A tyrosine juts from a helix of structural protein P5, with a loop rich in polar side chains to one side and an arginine, a tryptophan and a proline to the other. This patch is the target for a 68-residue minibinder of three helices. Every structure and outcome here comes from prediction, and nothing has been measured.

Target: MPPMTRGVRNNNPGNIDYNPRNQWQGQLAPDPAIEKRFARFDTAENGIRALARLILAYRGKDGMPRVGGTGIDTVREVINRWAPGMENDTESYITAVAAGVGAQPNQPIDLRSLQTLTAITVAIIKHENGGVPYSTAVIAEGVRRALS

Starting binder: QQSEYYSEEFFELLKKMFKDNPNAFFALLSALKKRLSKVDEDSEEAAKLAEVIQLMEAVLQEYFEEEQ

In silico complex, binder last:
Amino acid sequence: MPPMTRGVRNNNPGNIDYNPRNQWQGQLAPDPAIEKRFARFDTAENGIRALARLILAYRGKDGMPRVGGTGIDTVREVINRWAPGMENDTESYITAVAAGVGAQPNQPIDLRSLQTLTAITVAIIKHENGGVPYSTAVIAEGVRRALS
Amino acid sequence: QQSEYYSEEFFELLKKMFKDNPNAFFALLSALKKRLSKVDEDSEEAAKLAEVIQLMEAVLQEYFEEEQ
């Protein structure tokens, strides 16, 4: 059994904060006896969908000097947007994700590509939860829902 | 969906911040999430932090809906 992190328990591997101003597909009613901060989802697929939709929502919104630009995404830019609270070497993280995507860290990527979005989603799940406790089918379905 | 601590004007300021300087927006969101993880989750500070995070993520969701 993979470790039961808070994100895995909540079907919310991206640890998306609960927000009464929005309603994700498959989001459960808040229950403070179970979880006081993070959204909870009915299925892993819907939690993965929400994570992938957030990655897409960040698409093209920043530019780092000598990396990408407005309207262009790179692995480095995506990870820098997403990497809150991470203590470890962000450069090693970026390198590992880029290798998984099949791109260089500063190379333009297409976040709407199923392969690219899946690789980035899996990498963030691994980083947030210490592992990827989902089958390939569950991950693929969550990402497919986000692209629909 | 009434804000307990923050005005509609503040929500509009967050939307403007995202449009004008998304790098600063993401940096602030990250810092608030880190701070929330460190404070007593039953404190008033935690409730205020949670609400700002909720507003900022609502800004992102609104942007995503516009892109659809």
């Amino acid at each position: 059994m993979p470790p039961m992190t808070r994100g895995v328990r909540n079907n919310n591997p991206g640890n998306i904060d609960y927000n009464p101003r929005n309603q994700w597909q498959g989001q459960l009613a808040p229950d403070p006896a179970i979880e006081k901060r993070f959204a909870r989802f009915d299925t892993a697929e819907n939690g993965i969908r929400a994570l992938a939709r957030l990655i897409l929502a960040y698409r093209g919104k920043d530019g780092m000097p000598r990396v990408g630009g407005t309207g262009i995404d790179t692995v480095r830019e995506v990870i820098n947007r997403w990497a809150p609270g991470m203590e470890n070497d962000t450069e090693s993280y970026i390198t590992a994700v880029a290798a998984g995507v099949g791109a260089q860290p500063n190379q333009p990527i297409d976040l709407r590509s199923l392969q690219t979005l899946t690789a980035i989603t899996v990498a963030i799940i691994k980083h947030e939860n210490g592992g990827v406790p989902y089958s390939t089918a569950v991950i693929a379905e969550g990402v497919r829902r986000a692209l629909s | 969906q009434q804000s307990e601590y923050y005005s509609e004007e503040f929500f509009e300021l967050l939307k403007k911040m995202f449009k004008d300087n998304p790098n600063a927006f993401f940096a602030l969101l990250s810092a608030l999430k880190k701070r929330l993880s460190k404070v007593d989750e039953d404190s008033e500070e935690a409730a205020k932090l949670a609400e700002v995070i909720q507003l900022m993520e609502a800004v992102l969701q609104e942007y995503f809906e516009e892109e659809q």

That tyrosine is the target's Y58. The binder's second and third helices lie against it, and the third also reaches the target loop running from D17 to R21. Each round edits the best design so far, the incumbent, and is judged against it.

Round 1 tries F26->E + L29->R + S37->T + D42->F, which is predicted to impair binding. In the incumbent, F26 rests against the target's Y58 and R81, L29 grazes Y58, S37 hydrogen bonds to target R37, and D42 pairs with target K36. The variant cannot be placed reliably, so the cost of putting charges beside the tyrosine is only a suspicion.

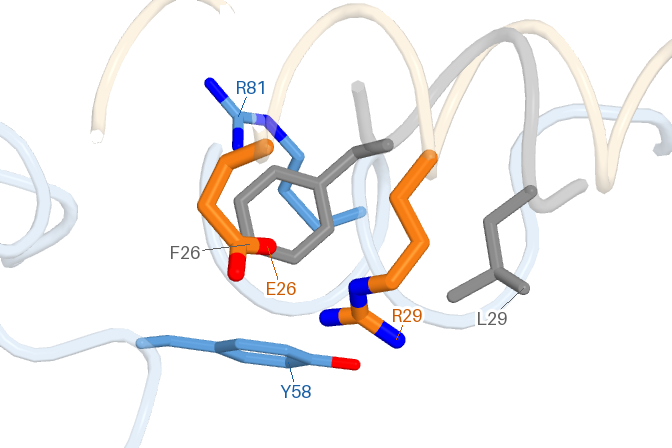
F26->E and L29->R near target Y58 and R81, with old side chains in gray, new ones in orange and target residues in blue. Only one of the repeated predictions is pictured each time, with dashes for its possible hydrogen bonds; only those that persist from model to model count as bonds in the text.

In round 2, L36->F + E41->L makes the modelled interaction weaker. Binder L36, on the second helix, had leaned on target R37, and loop residue E41 had formed a salt bridge with target K36. One edit adds bulk and the other removes a charge, but the resulting pose is too uncertain to blame either.

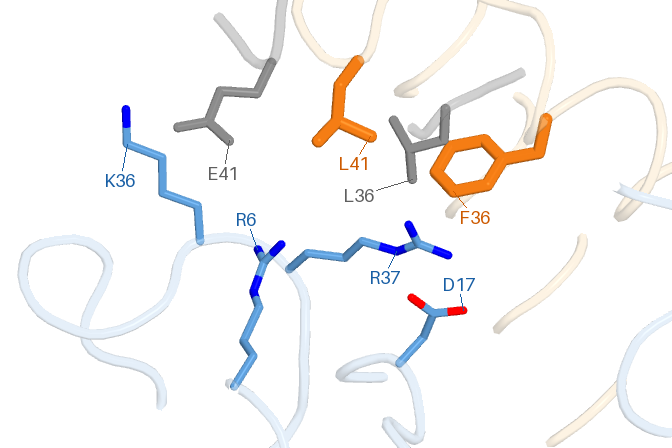
E41->L and L36->F with target R6, D17, K36 and R37.

Round 3 brings F18->T + E41->R, and predicted binding is reduced. Threonine offers less surface than the first-helix phenylalanine that lay against target K61, while arginine reverses the charge facing target K36. Either could matter, and no dependable pose emerges to settle it.

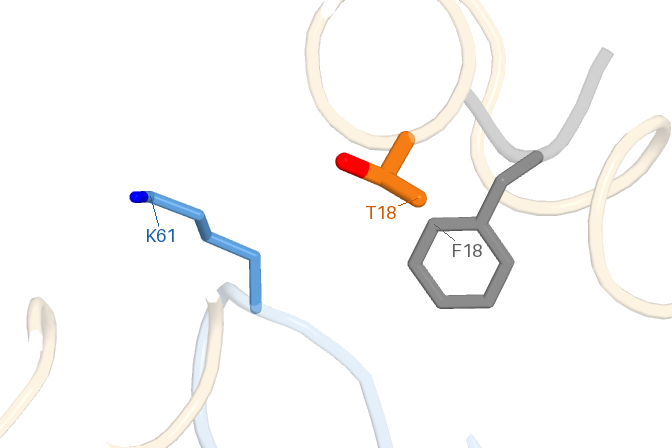
F18->T beside target K61.

S3->D + N23->L + F26->V, in round 4, is inferior by the score. S3 had no lasting contact, N23 touched target D62, and F26 covered target Y58 and R81. Losing that ring is a plausible cause, though the variant's placement is unclear.

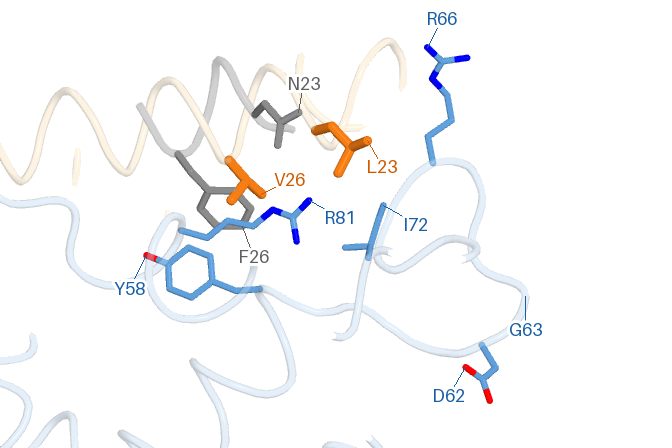
F26->V and N23->L near target Y58, D62 and R81.

Round 5 tests Q54->G + F64->Y on the third helix and is predicted to improve binding. Y64 keeps the old ring's contacts with target R53 and A57, adds L56, and hydrogen bonds to R112. G54 only brushes the target loop where glutamine had pressed against N19 and P20.

The binder also shifts: its K33 trades a salt bridge with target D17 for a hydrogen bond to Y58, and its E57 moves away from the like charge of D17. Either the new hydroxyl or the room left by glycine may allow this seating. Both edits enter the incumbent.

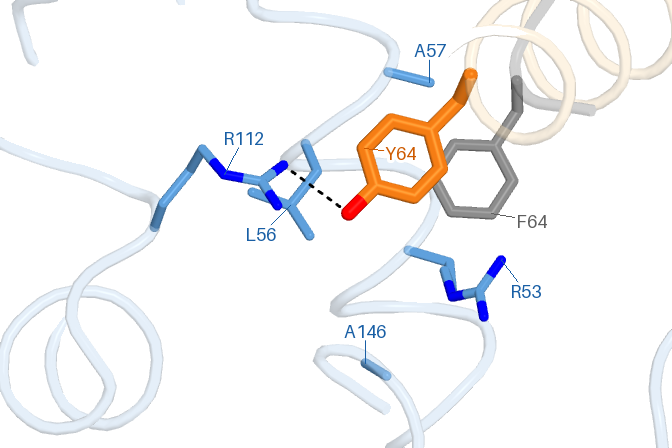
F64->Y among target R53, L56, A57 and R112.

Round 6, L29->F + E41->K + E57->M + A58->S, is predicted to destabilize the complex severely. Binder L29 and E57 both touched target Y58, with E57 hydrogen bonding to it. E41 was now paired with target R6, and A58 sat against target R21. Crowding the tyrosine while removing a polar partner could explain the drop, but there is no trustworthy pose to check.

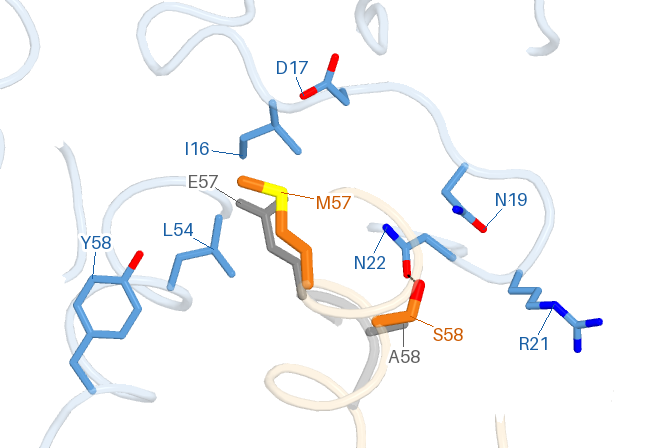
E57->M and A58->S near target R21, L54 and Y58.

Round 7 makes F26->V alone, and the modelled interaction gets weaker. Valine still reaches target Y58 and R81, but the binder moves. Its L29 leaves Y58, and its K33 loses hydrogen bonds to Y58 and the backbone of target W82. The larger ring seems to hold the second helix where its neighbours can engage.

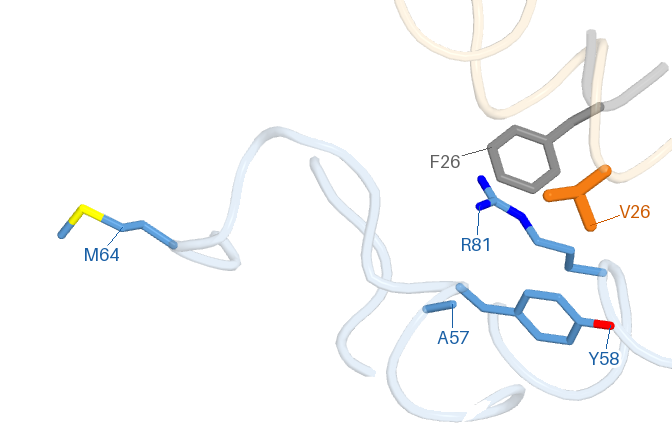
F26->V with target A57, Y58, M64 and R81.

With E57->Q + L60->I in round 8, predicted binding is reduced. Both positions face target Y58 from the third helix, with E57 also touching L54 and L60 touching A57. Neutralizing an acid and moving a branch point look mild, yet the variant finds no convincing position, hinting that this spot is sensitive to charge or shape.

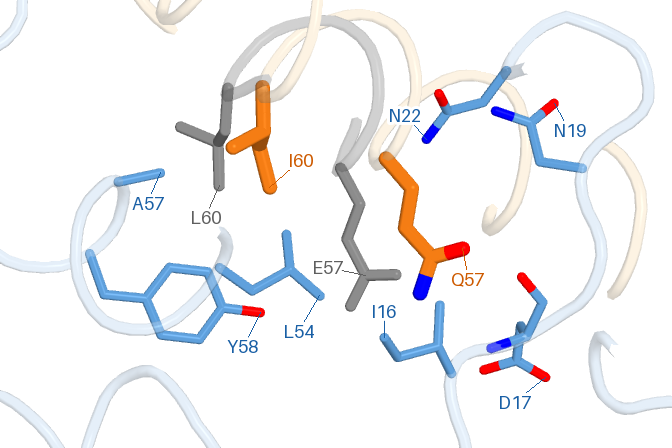
E57->Q and L60->I near target L54, A57 and Y58.

Round 9 pairs L55->M + E65->D, also on the third helix, and is superior by the score. Methionine lies against target R21 as leucine did, and aspartate keeps the salt bridge with target R53. The contacts do not explain the gain, but both edits carry forward.

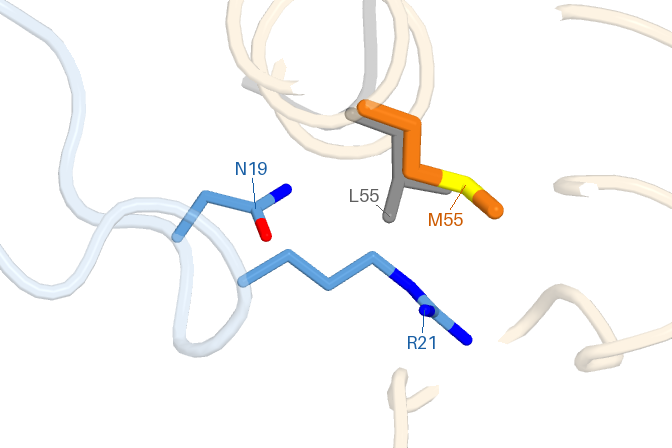
L55->M beside target N19 and R21.

Round 10 combines F26->K + E41->R + G54->Q + Y64->D, and predicted binding falls sharply. The edits replace the aromatic rings at target Y58 and A57 with charges, turn the partner of target R6 positive, and restore bulk where G54 made a backbone hydrogen bond to target N22. No reliable pose remains, and the lost rings are likely suspects.

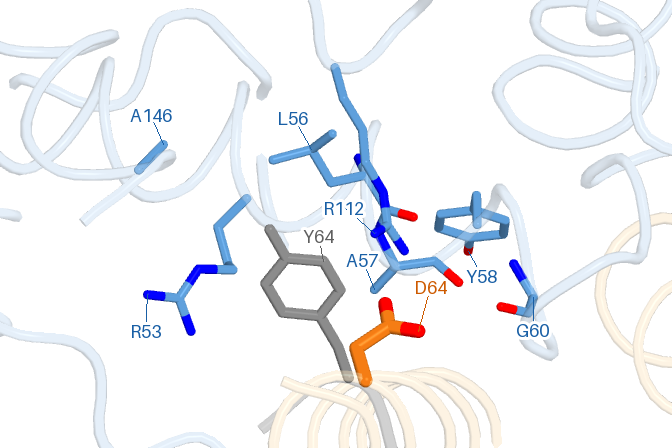
Y64->D laid onto the earlier design's pose, near target R53, L56 and A57.

Round 11 is Q1->H + E8->S + K38->N + E41->K, which leaves predicted binding essentially unchanged. Position 1 lets go of target P20, position 8 loses its salt bridge to target R21, and position 38 stays out of contact. K41 gives up target R6 for a backbone hydrogen bond to target R37, while binder D42 takes over R6. These outer charge pairs appear replaceable. The incumbent stays.

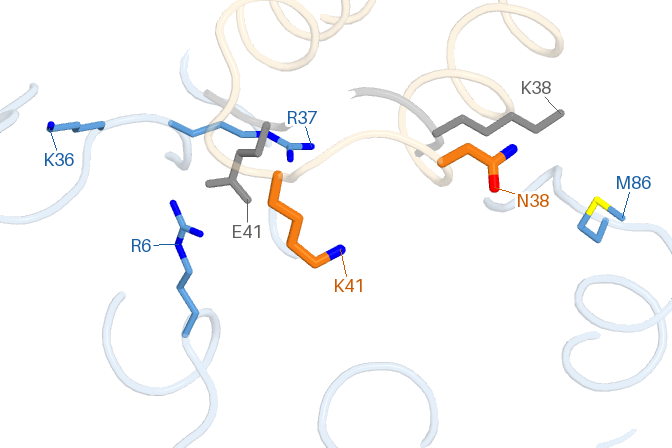
E41->K and K38->N near target R6, K36 and R37.

In round 12, E8->P + K33->L is predicted to impair binding badly, leaving the pose unresolved. Leucine cannot make the hydrogen bonds from K33 to target Y58 and the W82 backbone. Proline removes the pairing with target R21 and may also disturb the first helix, so the blame cannot be assigned.

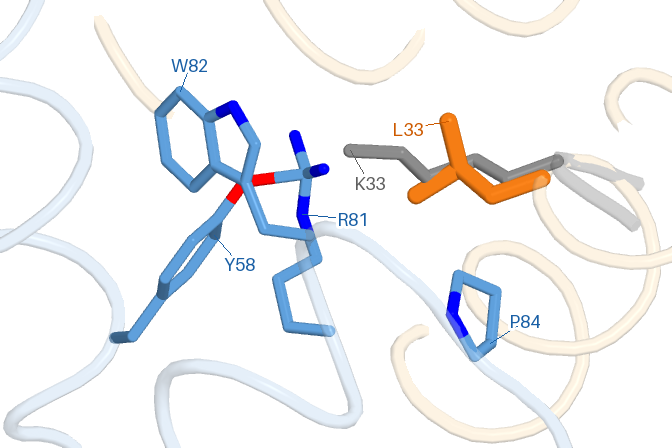
K33->L among target Y58, R81, W82 and P84.

Round 13 makes the single edit E57->D, and the modelled interaction gets stronger. Aspartate retains the contact with target L54 and the hydrogen bond to Y58. Binder K33 now also lies against that ring, and A50 meets target R37, though M55 slips off R21. A shorter acid may let the helices settle more snugly. D57 joins the incumbent.

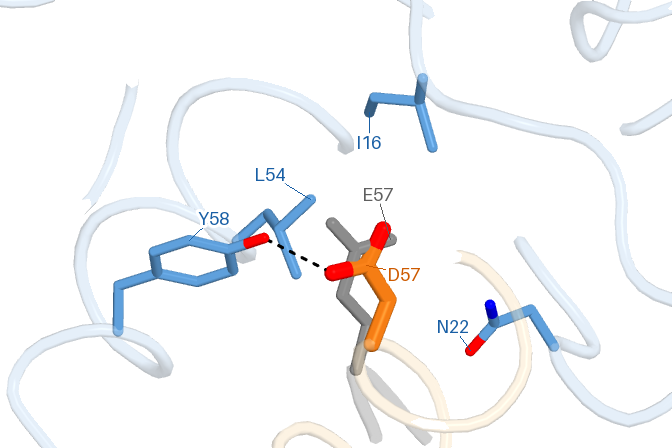
E57->D with target I16, N22, L54 and Y58.

Round 14 tries E8->L + N23->K + Q61->V + Y63->V and is predicted to stabilize the complex. L8 drops the salt bridge to target R21, and position 23 loses a faint touch on target P65. V61 keeps target W24 but releases L54, while V63 only skims target K61. Valine may suit the tryptophan's nonpolar face, but these thinning contacts do not account for the gain. All four edits are kept.

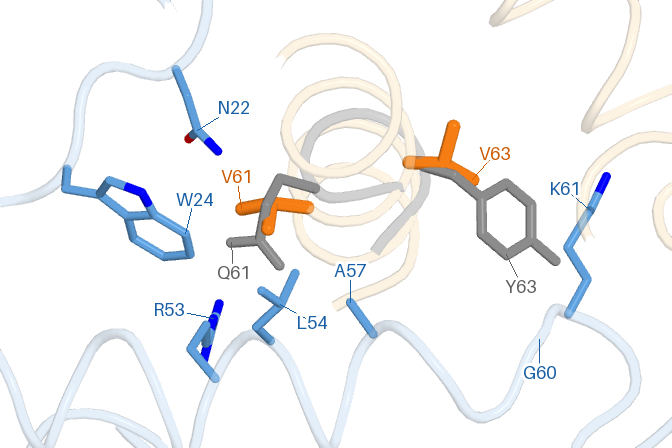
Q61->V and Y63->V near target W24, L54 and K61.

With E12->Q + L28->E + A50->S in round 15, predicted binding is improved. Positions 12 and 28 make no steady contact before or after. On the third helix, S50 stays against target R37 and adds a hydrogen bond to D17, while binder Y5 and Y6 engage the target loop at Y18 and N19. The serine hydroxyl is the most visible explanation, although it is not tested alone. This becomes the incumbent.

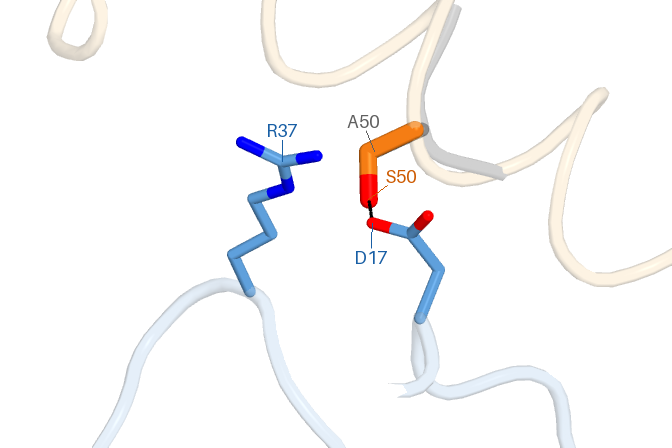
A50->S with target D17 and R37.

Round 16, K33->N + K34->G + Y64->M + E67->V, is far inferior by the score. Asparagine makes neither of the lysine's hydrogen bonds, and G34 retains little contact with target P84. M64 still covers target R53, L56 and A57, and V67 loses only a glancing touch on target K61. The damage probably centres on the second helix, where S30 also leaves P84.

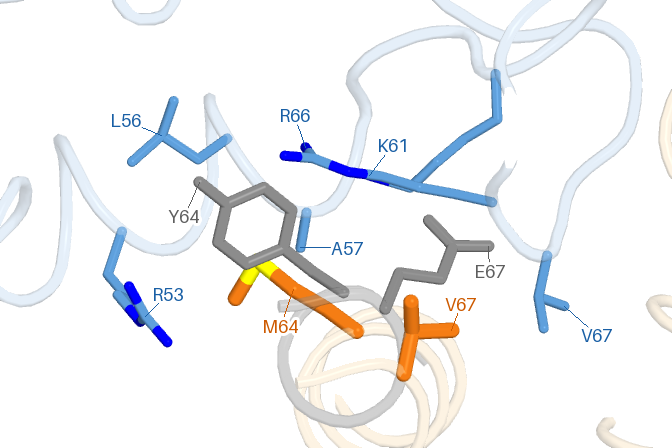
Y64->M and E67->V near target R53, L56, A57 and K61.

Round 17 tests K33->W by itself, and predicted binding is reduced. Tryptophan only grazes target D17, R37 and Y58. The hydrogen bonds to Y58 and W82 vanish, as does the one from binder S50 to D17. Bulk evidently cannot stand in for a slender chain with a hydrogen-bonding tip.

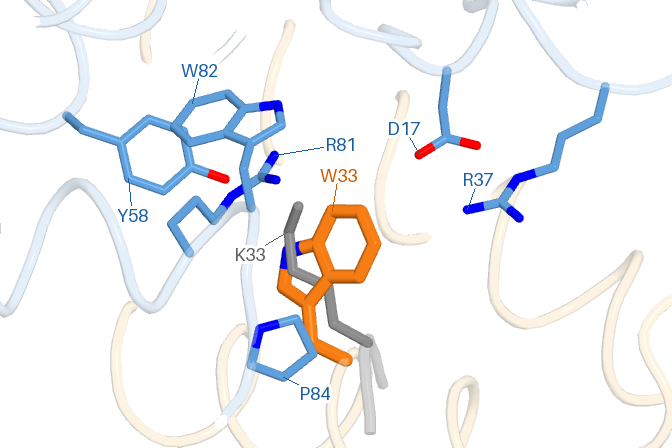
K33->W among target D17, R37, Y58, W82 and P84.

Round 18 applies F26->L + K33->F + D42->S + E67->L, and the modelled interaction gets much weaker. L26 touches target Y58 but gives up the ring's contacts with D62 and R81. F33 merely brushes target D17 and P84, without the lysine's hydrogen bonds. Positions 42 and 67 had little contact to lose, which points toward the second-helix edits.

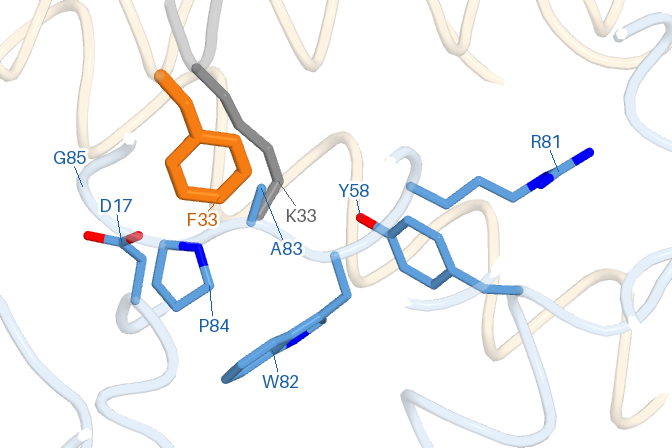
K33->F near target D17, Y58, W82 and P84.

The best design overall comes from round 15 and carries the edits of rounds 5, 9, 13, 14 and 15. Its predicted binding is far better than the starting design's, and its interface is modelled with confidence.

Final binder: QQSEYYSLEFFQLLKKMFKDNPKAFFAELSALKKRLSKVDEDSEEAAKLSEVIGMMDAVLVEVYDEEQ

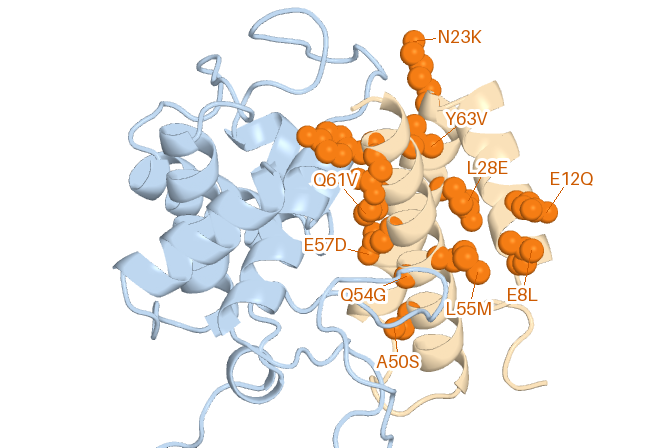
The final complex, with the target in pale blue, the binder in pale orange and side chains that differ from the start as orange spheres.

The predictions favor a binder that surrounds target Y58 with both polar and nonpolar partners. Lysine at binder position 33 bridges that tyrosine and the W82 backbone, and a short acid at 57 hydrogen bonds to it too, with aspartate preferred over glutamate. Leucines at 29 and 60 flank the ring, and phenylalanine at 26 rests against target R81. These choices at 26, 33 and 57 have the firmest support, because each position was edited alone.

Further out, and on evidence from combined edits, the models favor tyrosine at 64 over target R53, L56 and A57, an acid at 65 for R53, serine at 50 for D17, glycine at 54 beside the target loop, and nonpolar side chains at 55 and 61 for R21 and W24. The salt bridges from binder positions 8 and 41 look negotiable. What the predictions discourage is shrinking or charging position 26, replacing the lysine at 33 with a shorter or hydrophobic residue, and, less certainly, removing the acid at 57.